# Designing a minibinder against a trypanosomatid copper chaperone

The site on this target, a putative cytochrome c oxidase copper chaperone from Trypanosomatidae, poses a mixed chemical problem. One helix displays arginines, acidic residues and leucines side by side, so a binder has to accommodate both signs of charge while covering an oily patch. All structures and binding effects described here are predictions, and nothing has been measured.

Target sequence: MGNSASSVGGAVPPQQQDQRQSSKTPSCKICCACPQERRTRDECTLLRNVDECETEIEAFYACLRREGFSAEEVNALKRNTKTM

Starting minibinder, 93 residues: PPYELRFEDESENRLRIHLFAKRPTILELERVGPNRSFLRVIEGDKMFPVALVEVDGGMVIARRNGRRRTARTSHDLNSLEGRATAAIELLLQ

Structure prediction before any mutation:
């Protein structure tokens, strides 16, 4: 039994538990989160049509989820997209 | 129509603006480069882009929805307050 496993499942140590840092709590309010991705989205939507900015919009939402905002919080922003 | 601007919470690159007109409105100007700023409206905990504001000499340029407006201004475009005033004047004309 080598040192590669600390138990029967040691070949996949802590990976049996989801060890991702996705449970992060946001460090700031959603209105100030992800400033770089927000700037990129805002530049695109102000200079082009919103339909041309799906990549930038999705990158912004992905950043919010990485920062720890819930799907419900992010989806609330999506519901207001047509007013923007 | 007349309106009034009051400025609050200025930092090096960020300015909060209270626009008092038919409806009170809270705006933010964020400088992202020496000649580039975003103007946004704040509604509760949400923030929506209004215009990309650019400056060129004594000219202020506001880009919104693929359109641009331009005006010459005597406001100090190097200050956040002057830039915000000029941009808001341009957008409300």
């Amino acid at each position: 039994m080598g040192n590669s496993a600390s138990s029967v499942g040691g070949a996949v140590p802590p990976q049996q538990q989801d060890q991702r840092q996705s449970s992060k709590t946001p460090s700031c309010k959603i209105c100030c989160a992800c400033p770089q991705e927000r700037r990129t989205r805002d530049e695109c939507t102000l200079l082009r049509n919103v339909d041309e900015c799906e990549t930038e919009i999705e990158a912004f939402y992905a950043c919010l989820r990485r920062e720890g905002f819930s799907a419900e919080e992010v989806n609330a922003l999506k519901r207001n997209t047509k007013t923007m | 129509p007349p309106y009034e601007l009051r400025f609050e919470d200025e930092s090096e690159n960020r300015l909060r603006i209270h626009l008092f007109a038919k409806r009170p409105t809270i705006l933010e100007l964020e400088r992202v480069g020496p000649n580039r700023s975003f103007l946004r409206v704040i509604e509760g905990d949400k923030m929506f882009p209004v215009a990309l504001v650019e400056v060129d000499g004594g000219m202020v340029i506001a880009r919104r929805n693929g359109r641009r407006r331009t005006a010459r201004t005597s406001h100090d475009l190097n200050s956040l307050e002057g830039r915000a005033t000029a941009a808001i004047e341009l957008l409300l004309q």

The binder initially meets this helix with its strands. Its Glu30, Arg36 and Arg40 form salt bridges with target Arg39, Glu43 and Asp42, respectively, while its Phe38, Pro49, Leu52 and Arg63 cover the patch formed by target Leu46 and Leu47. Each variant is made from, and compared with, the parent sequence, meaning the best design up to that point.

1. The first variant combines P49H and N65I. Binder Pro49, on strand 5, rests against target Asp42 and Leu46, and the binder's loop residue Asn65 shares a backbone-to-backbone hydrogen bond with that leucine. By the model, the variant is far less likely to bind, and it is dropped. No reliable placement on the target emerges. Histidine may crowd the helix, or branched isoleucine may distort the loop, but the two effects cannot be separated.

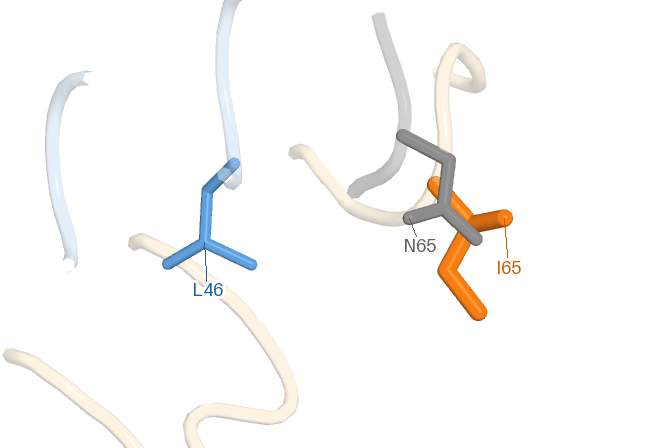
N65I is overlaid on the parent's pose beside target Leu46, with the old side chain gray, the new one orange and the target blue. Only one of the repeated predictions is pictured each time, with dashes for its possible hydrogen bonds; the text goes by what most predictions agree on, which may be fewer bonds.

2. R40Y replaces the binder's strand 4 arginine that pairs with target Asp42, and K46F replaces its strand 5 lysine lying against target Leu77. The model makes binding less likely, so the parent stays. Tyr40 only grazes Asp42, Phe46 meets target Asn80, and binder Leu52 picks up target Leu46. The added nonpolar contact probably does not repay the lost salt bridge.

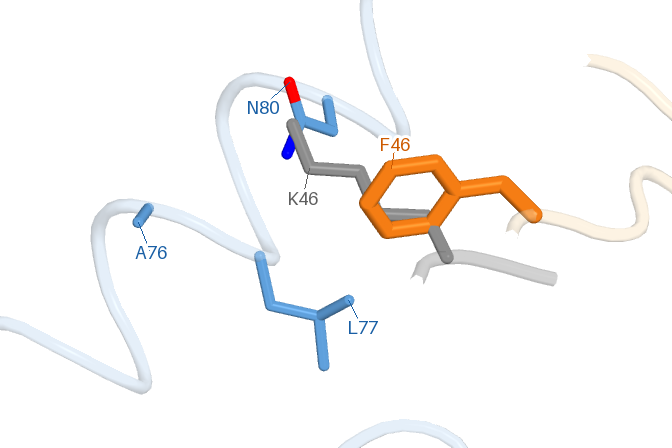
K46F is shown with target Ala76, Leu77 and Asn80.

3. Next come F38L and A51M. Binder Phe38, on strand 4, spreads across target Arg39, Asp42, Glu43 and Leu46, whereas binder Ala51 just brushes Leu46. This variant is predicted to be less likely to bind and is set aside. Leu38 still meets the charged residues but misses Leu46, Met51 adds no real contact, and binder Lys46 leaves target Leu77. Either leucine's shape or methionine's bulk could be responsible.

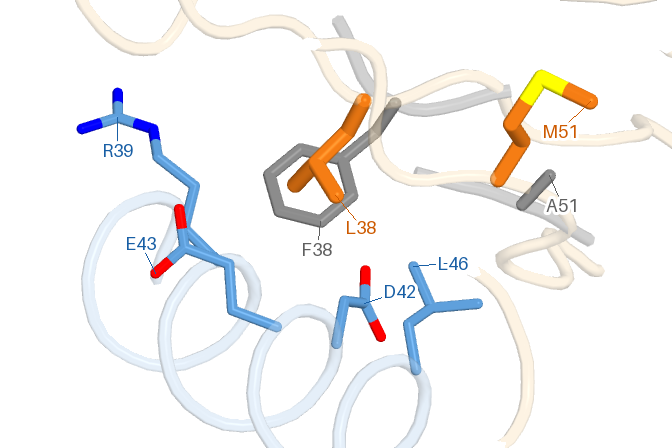
F38L and A51M appear with target Arg39, Asp42, Glu43 and Leu46.

4. R36Y and F38W both alter strand 4, where binder Arg36 pairs with target Glu43 and binder Phe38 lies across the helix. Binding becomes much less likely in the model, and neither replacement is kept. The predicted complex is too uncertain for contacts to be read. Tyrosine cannot supply arginine's charge, and tryptophan may be too large for the space.

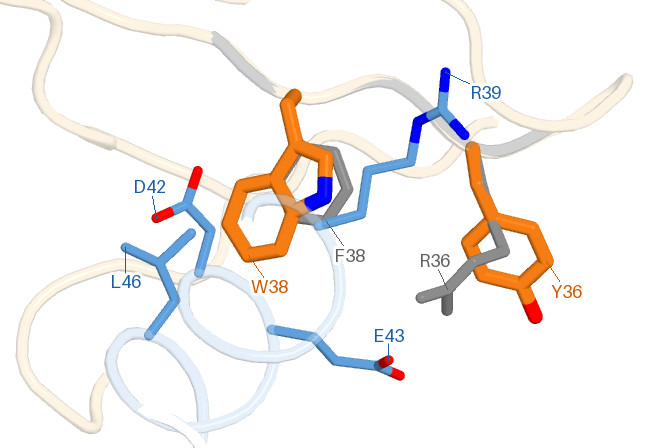
F38W and R36Y are laid onto the parent's pose near target Arg39, Asp42, Glu43 and Leu46.

5. F48Q exchanges a strand 5 ring, which touches target Met84, for a polar amide. The model finds this variant more likely to bind, and it becomes the parent sequence. Binder Gln48 has no consistent partner here, although binder Asp45 now meets target Ile30. Removing the ring may let the surrounding segment settle better, which suggests that a hydrophobic contact is not automatically a useful one.

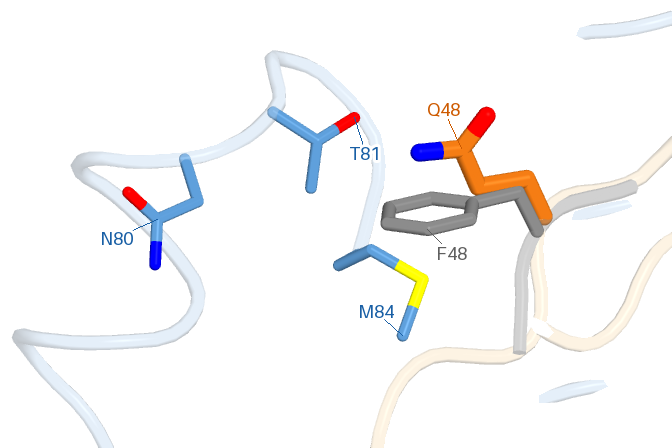
F48Q is drawn beside target Asn80, Thr81 and Met84.

6. R40D reverses the binder's charge opposite target Asp42, while M47N replaces a strand 5 methionine that touches target Cys31. The pair is far less likely to bind, by the model, and is discarded. The binder shifts, with its Asn47 hydrogen bonding to target Arg41 and Thr81 and touching target Leu77. Other contacts also form, but binder Val32, Phe38 and Lys46 lose target Arg39, Asp42 and Leu77, respectively. Binder Asp40 sits close to Asp42, and repulsion between the carboxylates plausibly outweighs the new hydrogen bonds.

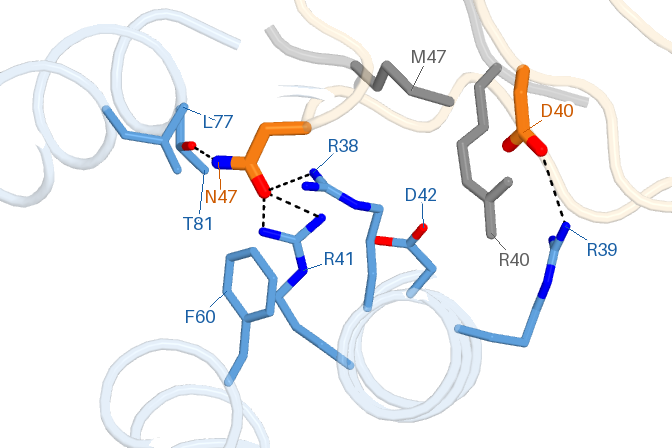
M47N and R40D are shown among target Arg38, Arg39, Arg41, Asp42, Phe60, Leu77 and Thr81.

7. This variant carries K46V and R63Y. In the parent, binder Lys46 touches target Leu77 and Asn80, and binder Arg63, on strand 6, leans on target Leu47. The predicted likelihood of binding rises, and both replacements enter the parent sequence. Val46 keeps Asn80 and Tyr63 keeps Leu47, while binder Gln48 and Leu52 gain target Thr81 and Leu46, respectively. Valine generally suits strands, and an aromatic ring may cover a leucine better than arginine does, but neither replacement can be credited alone.

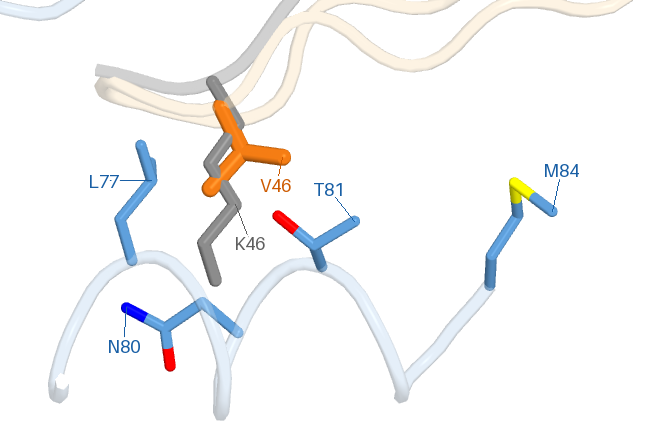
K46V appears with target Leu77, Asn80, Thr81 and Met84.

8. R14W removes a positive charge on binder strand 2 near target Arg39, and P49S replaces the proline against target Asp42 and Leu46. The model rates binding as far less likely, leaving the parent unchanged. It offers no dependable bound arrangement. Any relief of charge repulsion may be overwhelmed by tryptophan's bulk or by the loss of proline's rigid, nonpolar ring, a loss shared with variant 1.

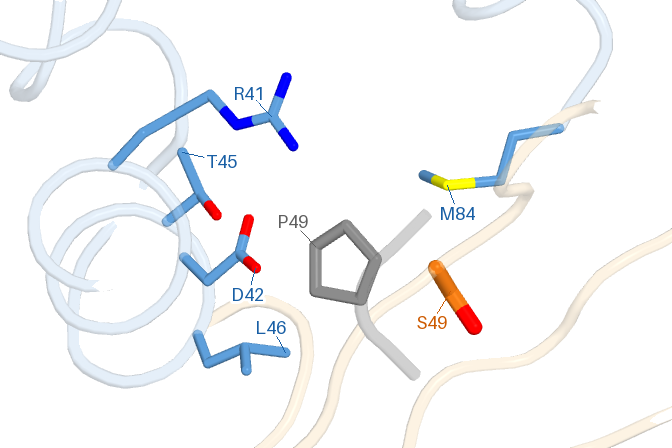
P49S is superimposed on the parent's pose with target Arg41, Asp42, Thr45, Leu46 and Met84.

9. R40Y returns, now with L77P. Binder Arg40 pairs with target Asp42, while the binder's own Leu77 sits in a loop without a regular target partner. This combination is less likely to bind in the prediction and is not retained. Tyr40 hydrogen bonds to Asp42 this time, and Pro77 stays out of the interface. Together with variant 2, this suggests that a neutral hydroxyl is a poor substitute for a positive charge, although proline could also disturb the loop.

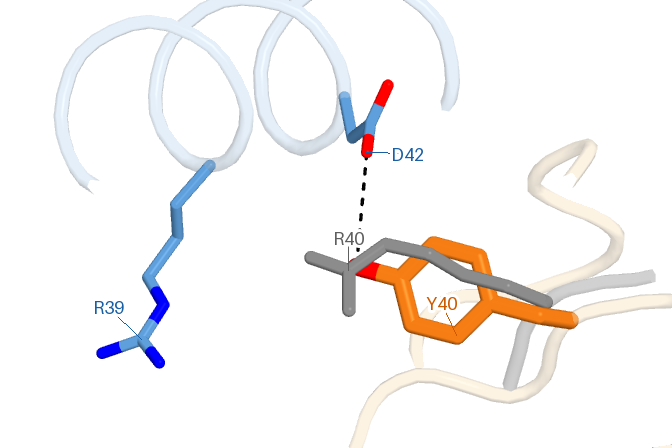
R40Y is shown facing target Arg39 and Asp42.

10. G33A and V41A put alanines on binder strands 3 and 4, where neither old residue consistently touches the target. By the model, binding is more likely, and both are carried forward. The alanines also lack lasting contacts, but binder Val46 takes over target Thr81 from binder Gln48, and binder Pro49 reaches target Met84. Direct contacts do not explain the gain, which may come from a subtle adjustment of the sheet.

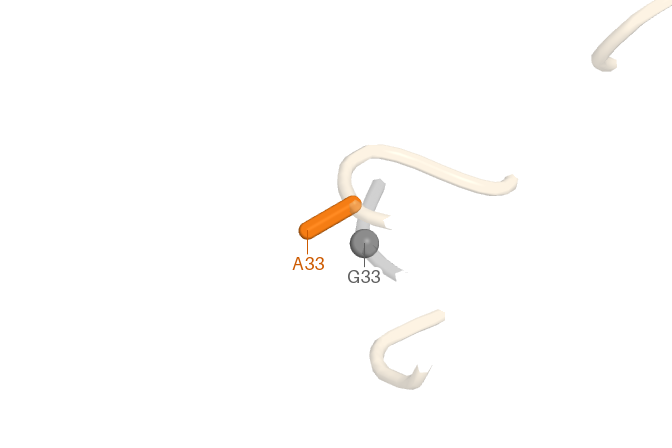
G33A is shown with no target residue near enough to draw.

11. F38I alone replaces the binder ring spanning target Arg39, Asp42, Glu43 and Leu46. The modelled likelihood of binding is about the same, and the parent keeps phenylalanine. Ile38 touches only Arg39 and Asp42, and binder Met47 loses a backbone hydrogen bond to target Arg41. An aromatic ring thus seems dispensable here, perhaps because isoleucine's preference for strands offsets its shorter reach.

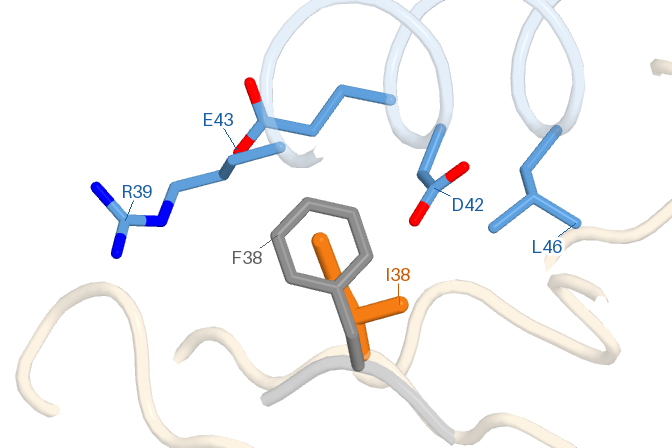
F38I is drawn against target Arg39, Asp42, Glu43 and Leu46.

12. R64K changes a binder arginine on strand 6 that only skims target Leu46. The model sees this variant as about equally likely to bind, so the parent stands. Lys64 makes the same glancing contact. Keeping the charge at a peripheral position probably leaves little for the target to distinguish.

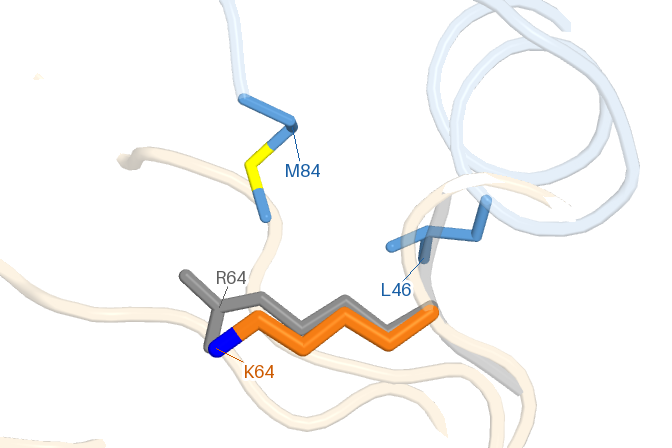
R64K appears near target Leu46 and Met84.

13. Q48F restores the starting residue where binder Gln48 now lies against target Lys82 and hydrogen bonds to its backbone. The reversion is far less likely to bind, according to the model, and glutamine stays. Phe48 returns to target Met84, while binder Asp45, Val46 and Met47 lose their links to target Ile30, Thr81 and Arg41, respectively. As variant 5 also suggests, the ring seems to unsettle this whole stretch, and here it costs a hydrogen bond of its own as well.

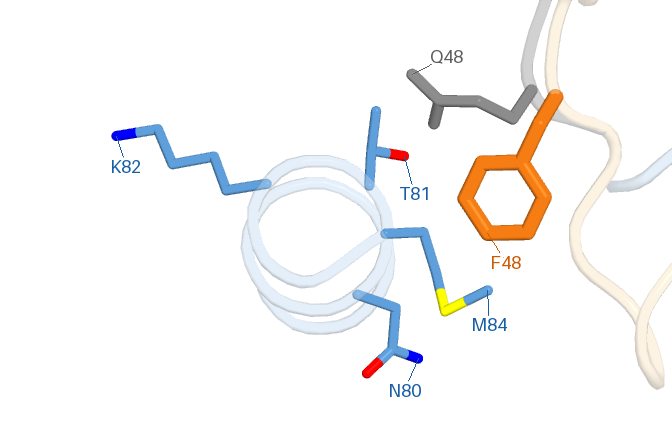
Q48F is shown with target Asn80, Thr81, Lys82 and Met84.

14. R36N shortens and neutralizes the binder's partner for target Glu43, and V50E replaces a strand 5 valine at the fringe of target Leu46. Predicted binding becomes much less likely, and the variant is abandoned. Asn36 finds no stable partner, Glu50 remains marginal, and binder Val46 and Pro49 lose target Thr81 and Met84, respectively. The missing salt bridge is a plausible cause, though a carboxylate in place of valine could also upset the sheet.

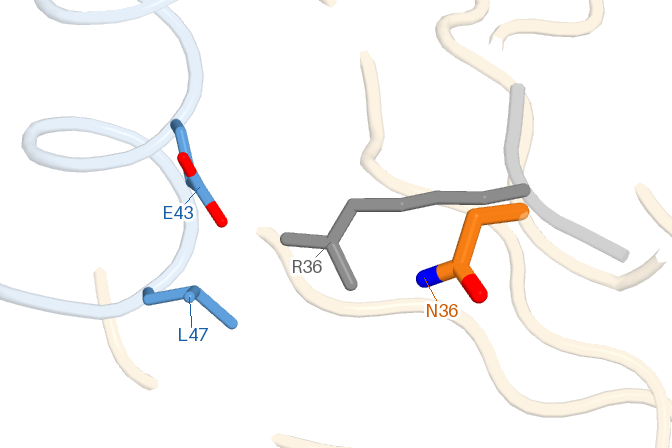
R36N is drawn beside target Glu43 and Leu47.

15. F38Q and R40H change neighbors on binder strand 4: the ring across the target helix and the arginine paired with target Asp42. The model judges the result far less likely to bind, and the parent is retained. No trustworthy pose is available to inspect. Glutamine offers less nonpolar surface, and histidine is short and mostly neutral, so packing and charge pairing may suffer together.

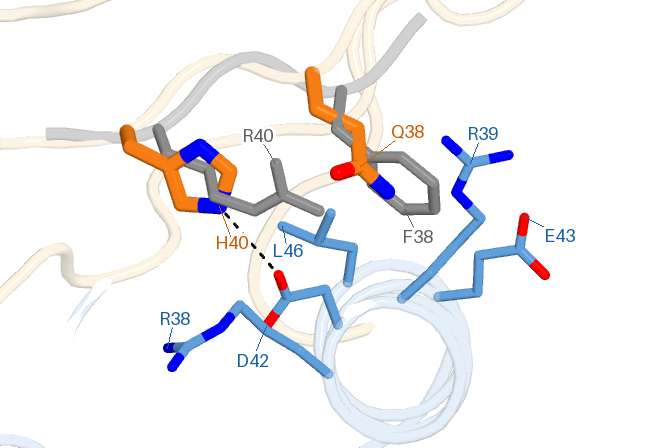
F38Q and R40H appear with target Arg38, Arg39, Asp42, Glu43 and Leu46.

16. In R36K with D45L, the binder residues replaced are the arginine bridging to target Glu43 and the loop aspartate touching target Ile30. Binding is less likely, by the model, so neither is adopted. Lys36 preserves the bridge and Leu45 still meets Ile30. Binder Gln48 gains target Thr81, but binder Met47 loses its hydrogen bond to target Arg41, and binder Pro49 leaves target Met84. The contacts give no clear cause, though arginine's geometry or aspartate's influence on the loop may matter.

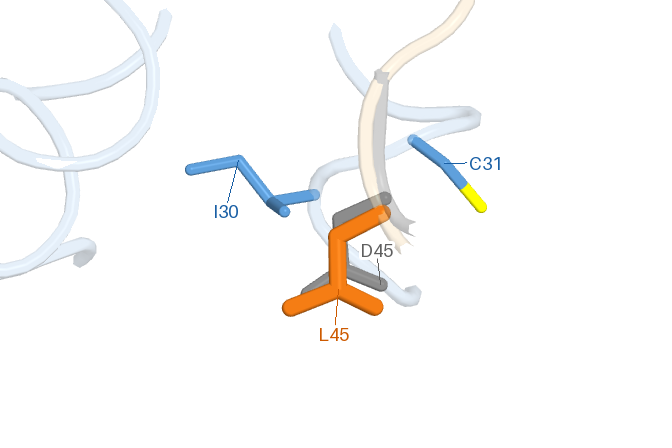
D45L is shown next to target Ile30 and Cys31.

17. F38G removes the binder side chain covering the target helix, while Q48Y replaces the glutamine bonded to the backbone of target Lys82. This variant is computed to be much less likely to bind and goes no further. Its position on the target is unresolved. Glycine probably leaves a gap and loosens the strand, and tyrosine may repeat the difficulty that phenylalanine causes at position 48.

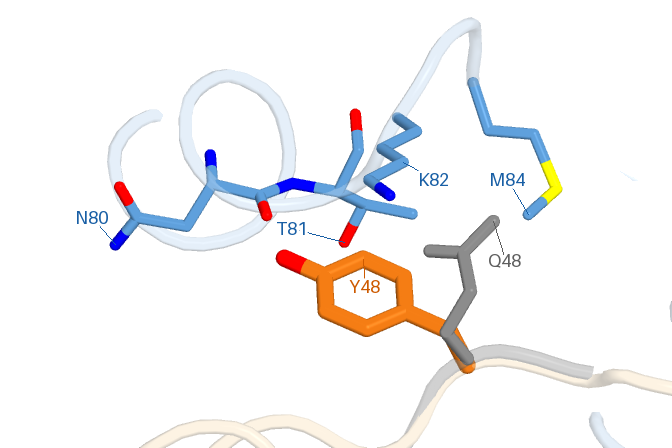
Q48Y is overlaid on the parent's pose with target Asn80, Thr81, Lys82 and Met84.

18. V46F and Q48E both alter strand 5, where binder Val46 touches target Asn80 and Thr81 and binder Gln48 engages target Lys82. The model puts the likelihood of binding far lower, and the parent holds. The complex is too ill defined to assign contacts. Phenylalanine may be too bulky for valine's place, and glutamate, despite the nearby lysine, may suit the site poorly because its side chain cannot donate a hydrogen bond.

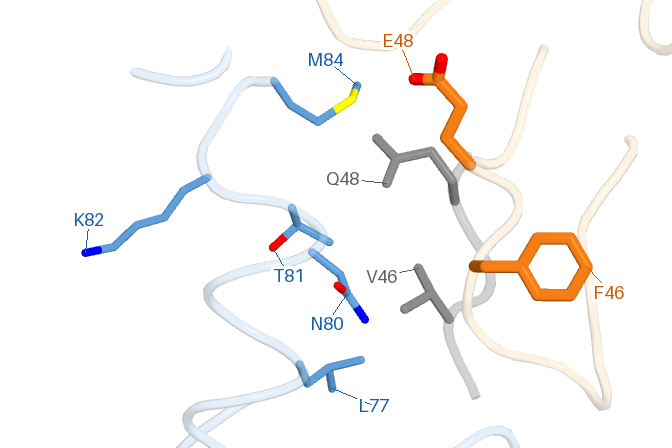
Q48E and V46F are laid onto the parent's pose beside target Leu77, Asn80, Thr81, Lys82 and Met84.

The best design overall is variant 10, which carries G33A, V41A, K46V, F48Q and R63Y. By the model, it is far more likely to bind than the starting design, and its interface is predicted with confidence.

Final sequence: PPYELRFEDESENRLRIHLFAKRPTILELERVAPNRSFLRAIEGDVMQPVALVEVDGGMVIAYRNGRRRTARTSHDLNSLEGRATAAIELLLQ

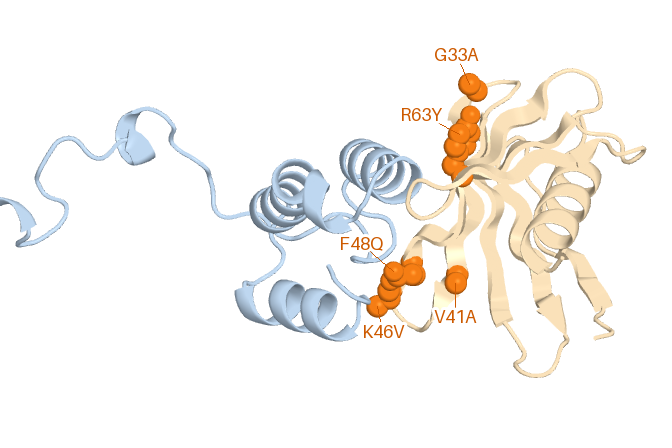
The whole final complex is shown with the target pale blue, the binder pale orange and the side chains that differ from the start as orange spheres.

Against this target, the predictions favor a binder that answers the helix's charges, with Glu30 opposite target Arg39, Arg36 opposite target Glu43 and Arg40 opposite target Asp42. Among these, binder position 38 suits a substantial hydrophobic side chain, either phenylalanine or isoleucine. The favored design covers target Leu46 and Leu47 with its Pro49, Leu52 and Tyr63, and its Asn65 and Gly66 add hydrogen bonds between backbones. Toward the target's C terminus, the clearest preference is for glutamine at binder position 48. Valine at 46 is favored jointly with Tyr63, as are the two alanines at binder positions 33 and 41.

The predictions argue most directly against phenylalanine at binder position 48. They also discourage replacing Arg36, Arg40 or Pro49, placing an acid opposite target Asp42, putting phenylalanine at binder position 46, and making position 38 tiny, polar or oversized. These latter cautions rest on paired replacements, so the cost of each alone remains uncertain.